Researcher: The target is a bacterial DUF1232 domain-containing protein: MIFKKRRYPLPRFPHNVAREFKLYCEVLPDERVLEFIPEVSEVVAHFHELSEQHPLLDIERVDEIGRMCTELLQTYPNCKPAHKRMIVGAVRYFASTDDPMSETSFASGLDDDVRVLNHVAEELGRDDLYLEE

The starting design is a 64-residue minibinder: SPESPRRRKIRRLFYRTLAKVLEKKGGPDNKDIAQAIAKPAGKPIAEMTDEELEAAIKELERRL

Where do they meet?

Modeller: Around the target's loop residue L56. The binder surrounds it with F14, Y15 and L18 from helix 1, I33 and A34 from helix 2, and loop residue I45. Nearby, binder R8, R11 and R12 form salt bridges with an acidic patch comprising target D58, E64 and D111. All structures and outcomes here are predicted rather than measured.

Researcher: Each step modifies the best design so far, the parent sequence. What does I10L+F14A do in helix 1?

Modeller: It underperforms badly in silico, with no reliable pose. Binder I10 has no stable contact, whereas F14 rests against target L56, so losing the ring is the likelier cause, although the replacements are not tested separately.

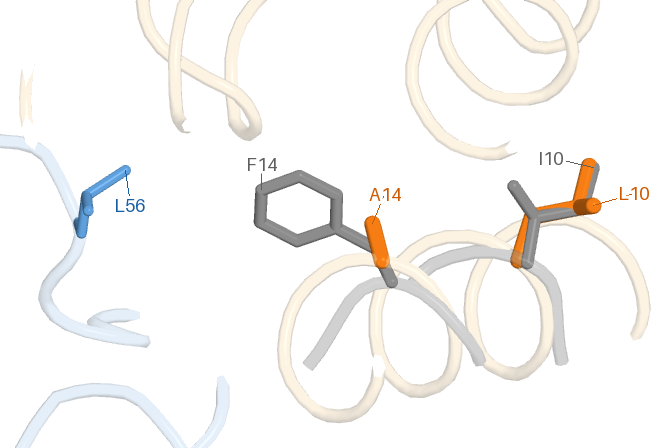
I10L+F14A is overlaid on the parent pose near target L56, with old side chains gray, new ones orange and target residues blue. In every panel, a dashed line is a polar contact in that particular model; a bond that most other predictions lack is treated as absent in the text.

Researcher: What about R11Y+A34R, in helices 1 and 2?

Modeller: In silico it heavily underperforms the parent and cannot be placed confidently. Tyrosine lacks the charge binder R11 uses to pair with target D58 and E64. Arginine at 34 also puts a long, charged chain where a methyl group meets target L56.

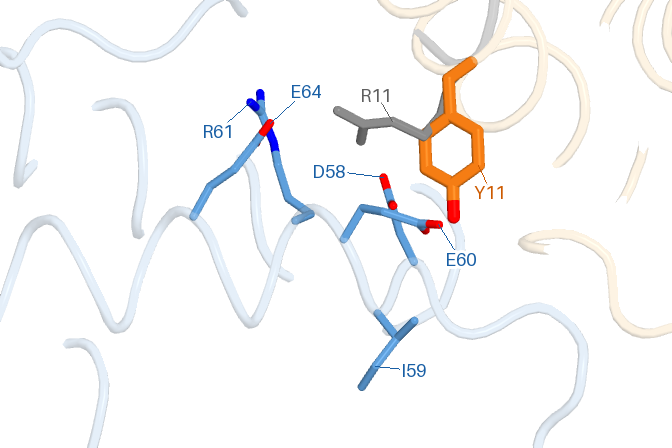
R11Y is overlaid on the parent pose beside target D58, E60, R61 and E64.

Researcher: And A19H+I45V, in helix 1 and a loop?

Modeller: This outperforms the start in silico and becomes the parent sequence. Binder position 19 goes from grazing target A107 and S108 to grazing D111. Binder V45 stays against target L56 and adds a backbone hydrogen bond to P55, perhaps because a shorter side chain lets the loop approach. Some contacts disappear, including binder R12's salt bridge to target D111, and neither replacement can take sole credit.

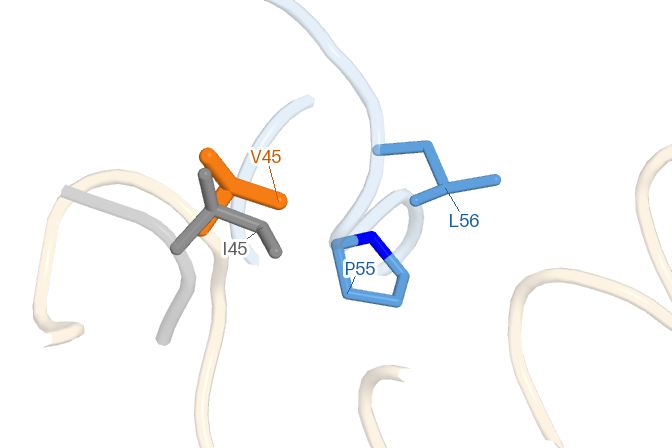
I45V is shown with target P55 and L56.

Researcher: How do the loop replacements D29K+V45L fare?

Modeller: They underperform in silico. Lysine at 29 removes a negative charge near target E103 but finds no steady partner. Binder L45 still meets target L56 but loses the backbone bond to P55, which may outweigh that relief.

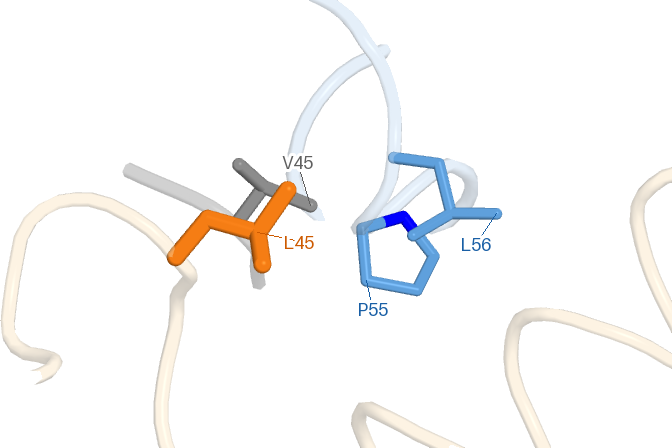
V45L appears beside target P55 and L56.

Researcher: What happens with R11K+A34K?

Modeller: It underperforms by a wide margin in silico, leaving no dependable pose. Lysine keeps the charge at 11 but may not bridge target D58 and E64 as arginine's broad guanidinium group does. Alternatively, the lysine at 34 may fit poorly against hydrophobic target L56.

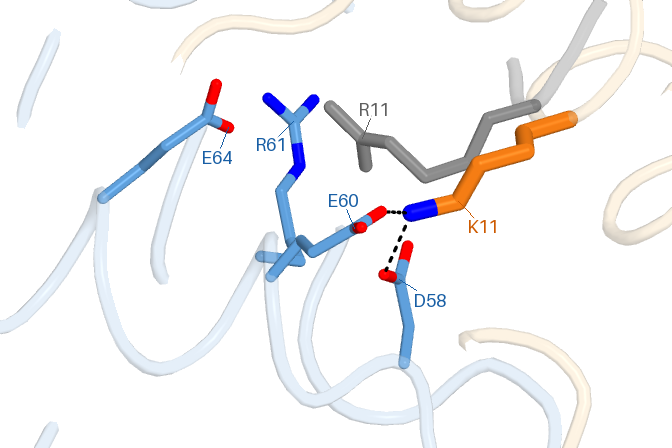
R11K is shown among target D58, E60, R61 and E64.

Researcher: And L18F+N30K, in helix 1 and the following loop?

Modeller: That step underperforms in silico. Binder L18 only brushes target L56, while F18 lies against both L56 and F106. Binder K30 touches target E103 and F106 but lacks asparagine's hydrogen bond to the E103 backbone. The lost bond or the added bulk could be responsible.

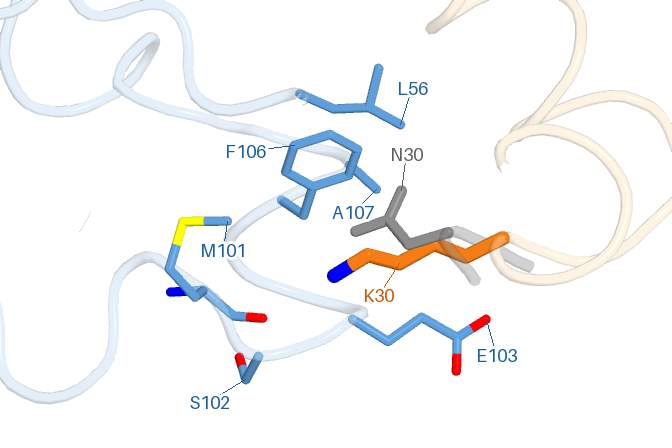
N30K appears with target residues including S102, E103 and F106.

Researcher: What does L18A+E59A do, in helices 1 and 3?

Modeller: It far outperforms the parent in silico and is carried forward. The pose shifts, and binder A18 nestles against target L56, which leucine only skimmed. Binder R8 and K9 gain contact with target E132, and binder R11 packs against target D58, although binder Y15 and V45 lose their hydrogen bonds to the target backbone. A smaller residue plausibly lets helix 1 settle better. Binder position 59 has no steady contact either way, but removing its negative charge could also suit this acidic site.

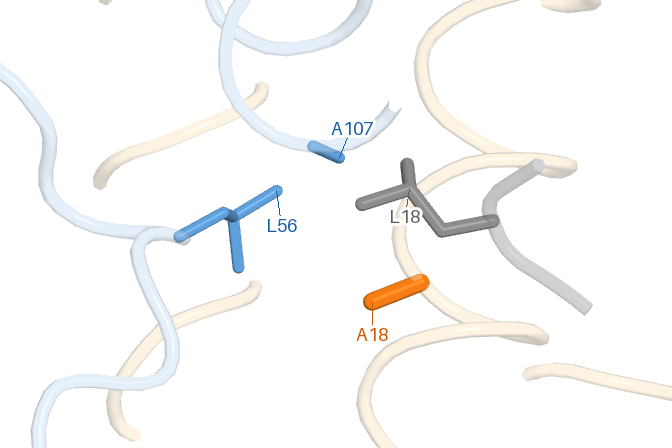
L18A is shown near target L56 and A107.

Researcher: From that parent sequence, how does Y15S+H19F do in helix 1?

Modeller: It underperforms severely in silico and has no trustworthy pose. Serine is too small to cover target L56 and D58 as binder Y15 does. Binder H19 now hydrogen-bonds to the target L56 backbone, which a phenylalanine side chain cannot do.

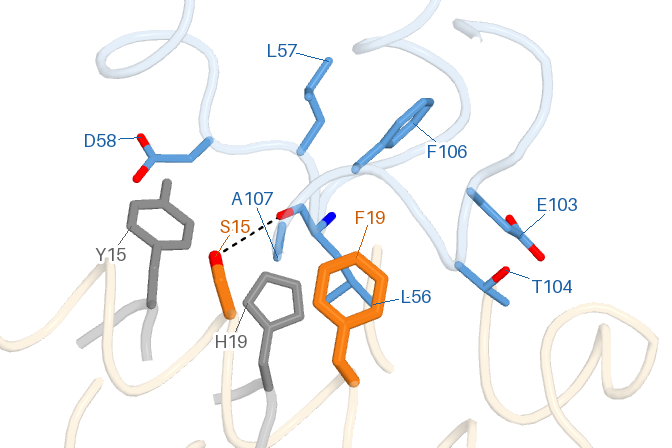
Y15S+H19F appears with target residues including L56, D58, E103 and A107.

Researcher: And R12M+Y15K, on the same helix?

Modeller: In silico, the pair greatly underperforms, with no clear placement. Methionine cannot keep binder R12's salt bridge to target D58, and lysine replaces the flat ring against target L56 with a flexible, charged chain. Either could be costly.

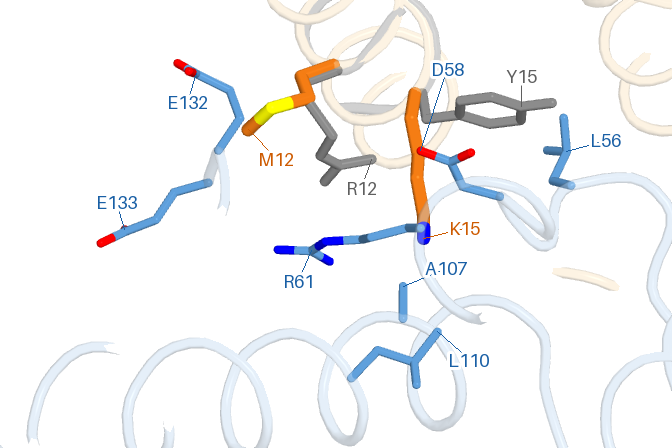
R12M+Y15K is overlaid on the parent pose near target L56, D58, R61 and E133.

Researcher: What about R12H+P28H, which also changes the loop after helix 1?

Modeller: It underperforms in silico. Binder H12 still touches target E132 but loses arginine's salt bridge to D58 and hydrogen bond to the E133 backbone, as might be expected of a shorter, mostly neutral residue. Binder P28's backbone bond to target E103 gives way to glancing contacts.

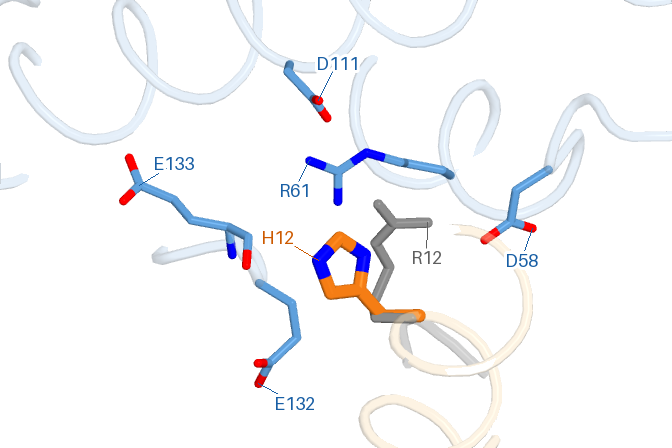
R12H is shown with target D58, R61, D111, E132 and E133.

Researcher: How does R8Q+Y15N fare in helix 1?

Modeller: It underperforms sharply in silico, and its pose is unresolved. Glutamine removes the charge that pairs binder R8 with target E64, while the small, polar asparagine probably covers target L56 poorly.

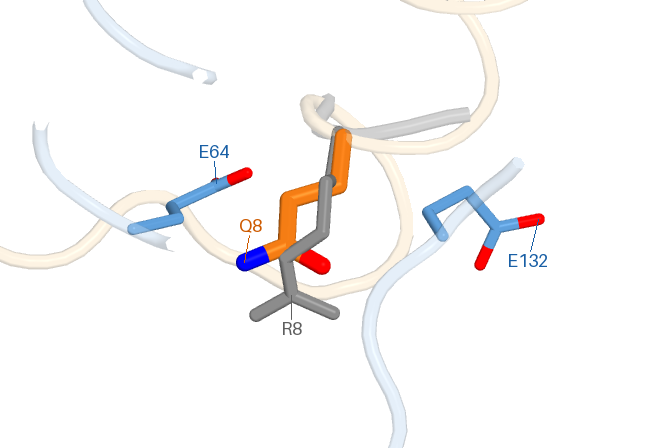
R8Q is overlaid on the parent pose beside target E64 and E132.

Researcher: And R11Q+Y15A?

Modeller: This too heavily underperforms in silico, without a reliable pose. In the parent sequence, binder R11 forms salt bridges with target D58, E60 and E64, which neutral glutamine cannot sustain. Alanine simultaneously removes the ring lying over target L56 and D58.

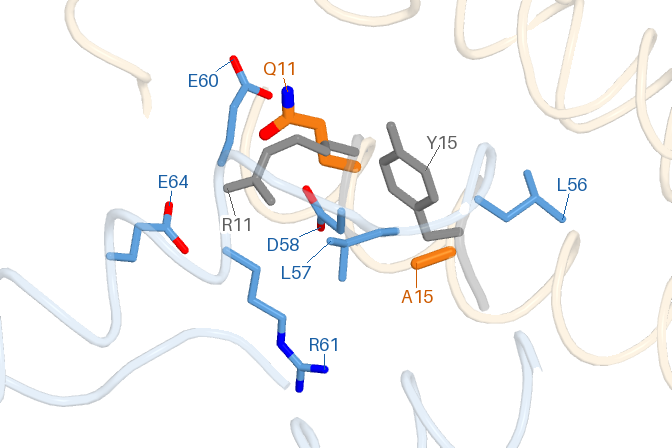
R11Q+Y15A is overlaid on the parent pose near target L56, D58, E60 and E64.

Researcher: What comes of R12E+K31W, in helices 1 and 2?

Modeller: The variant underperforms drastically in silico and has no convincing placement. Glutamate at 12 probably turns attraction to target D58 into repulsion. Binder K31 only grazes target Q53 and H54, though a bulky tryptophan could add its own penalty.

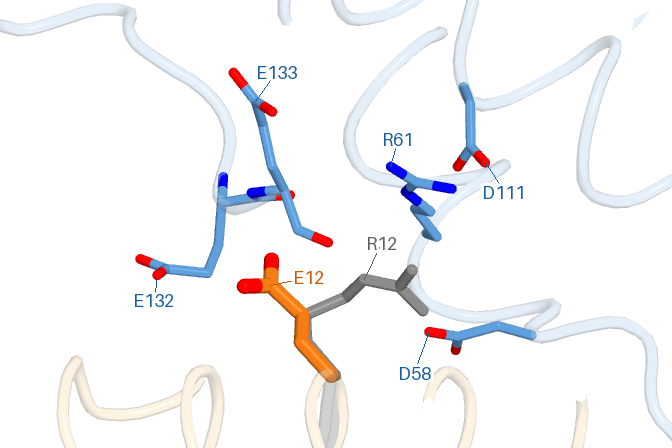
R12E is overlaid on the parent pose among target D58, R61, D111, E132 and E133.

Researcher: And R11E+Q35R, in the same two helices?

Modeller: Again the design greatly underperforms in silico, with its pose uncertain. Glutamate at 11 would face the target carboxylates that arginine pairs with, so repulsion is likely. Replacing binder Q35 may also disturb its fit against target P55.

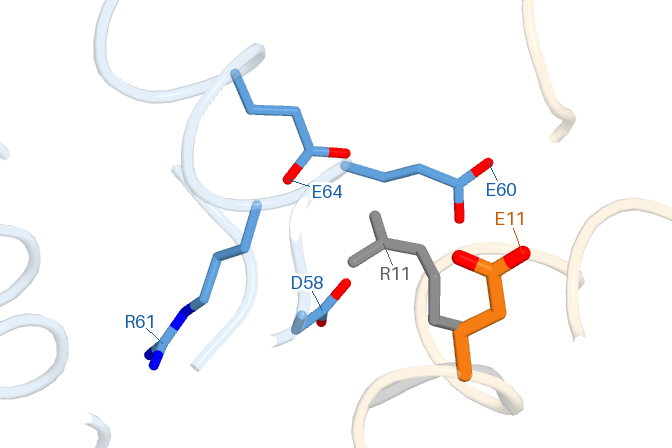
R11E is overlaid on the parent pose beside target D58, E60, R61 and E64.

Researcher: What about E3Y+H19Y, in the opening loop and helix 1?

Modeller: It underperforms by a large margin in silico. Binder Y3 removes a negative charge near target E60 and E64 and makes only faint contact. Binder Y19 keeps the hydrogen bond to the target L56 backbone and the packing with L56 and A107, trading E103 for F106. These contacts do not explain so large a drop.

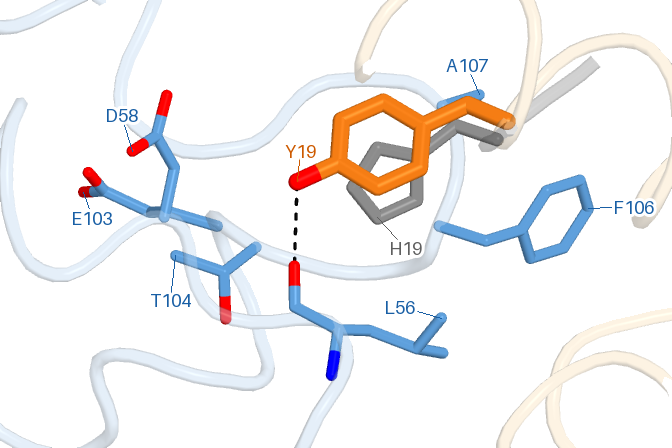
H19Y appears with target residues including L56, E103, F106 and A107.

Researcher: How does H19F+P28D compare?

Modeller: It roughly matches the parent in silico, so the parent stays. Binder F19 loses the hydrogen bond to target L56 but adds contact with T104, and binder A18 slips off L56. Binder D28 exchanges the backbone bond to target E103 for hydrogen bonds to S102 and T104. Gains and losses may cancel. This also points toward Y15S as the main problem in Y15S+H19F, unless D28 is compensating here.

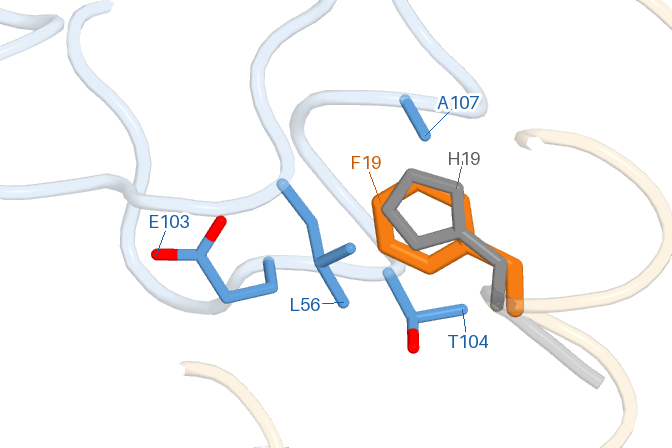
H19F is shown with target L56, E103, T104 and A107.

Researcher: And Y15R+K31H?

Modeller: In silico it underperforms severely, with no dependable pose. Arginine might seem suited to target D58, but binder Y15 also covers target L56, where an aromatic ring probably fits better. Binder K31 makes only marginal contact, so it is the weaker suspect.

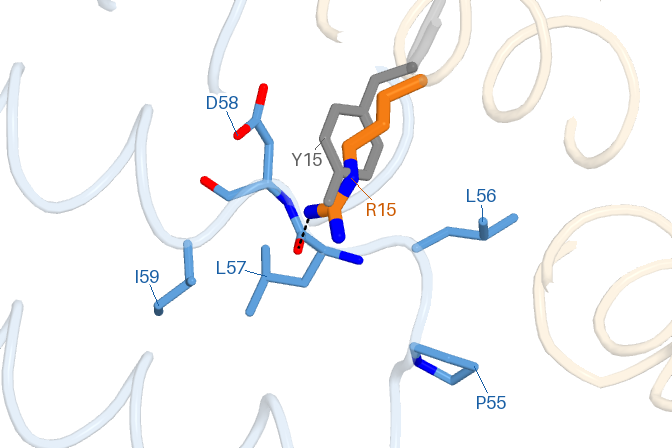
Y15R is overlaid on the parent pose along target P55 through I59.

Researcher: What does A18L+D29H do?

Modeller: It underperforms the parent sequence by a long way in silico. Binder L18 still meets target L56, but the pose shifts. Binder F14 returns to that leucine and Y15 regains its bonds to the target backbone, while binder R8 and K9 leave target E132 and binder R11 loses its packing against target D58. This largely undoes the contact changes seen with L18A+E59A, suggesting that size at 18 steers the pose. Binder H29 also loses light contacts with target M101 to E103, so the cause is not isolated.

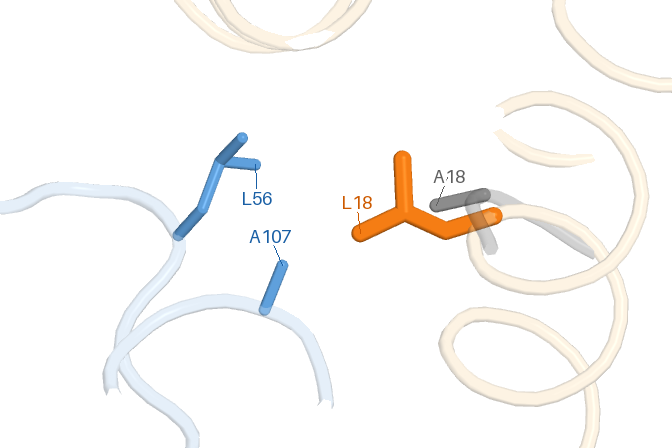
A18L is shown near target L56 and A107, with the old binder overlaid on the new pose.

Researcher: Which design is best overall?

Modeller: The one carrying L18A+A19H+I45V+E59A, which far outperforms the start in silico and has a confidently predicted interface: SPESPRRRKIRRLFYRTAHKVLEKKGGPDNKDIAQAIAKPAGKPVAEMTDEELEAAIKALERRL

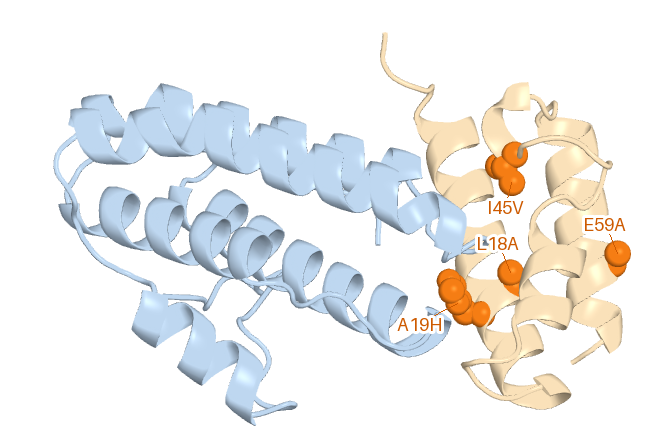
The final complex shows the target in pale blue and the binder in pale orange, with side chains that differ from the start as orange spheres.

Researcher: What does this target want from a binder?

Modeller: The predictions favor a close-fitting pocket around target L56, built from binder Y15, A18, H19, L22, A34, I37 and A38. They favor tyrosine at 15, small residues at 18 and 34, and histidine at 19, with phenylalanine tolerated there alongside D28. Beside that pocket, they favor arginines at 8, 11 and 12 facing target D58, E60 and E64, and hydrogen bonds from binder position 28 to the target stretch around E103.

Because the replacements come in pairs, each preference is an inference. The predictions argue against removing the ring at 15, losing or reversing the arginines' charge, and putting bulky residues at 18 or long, charged ones at 34.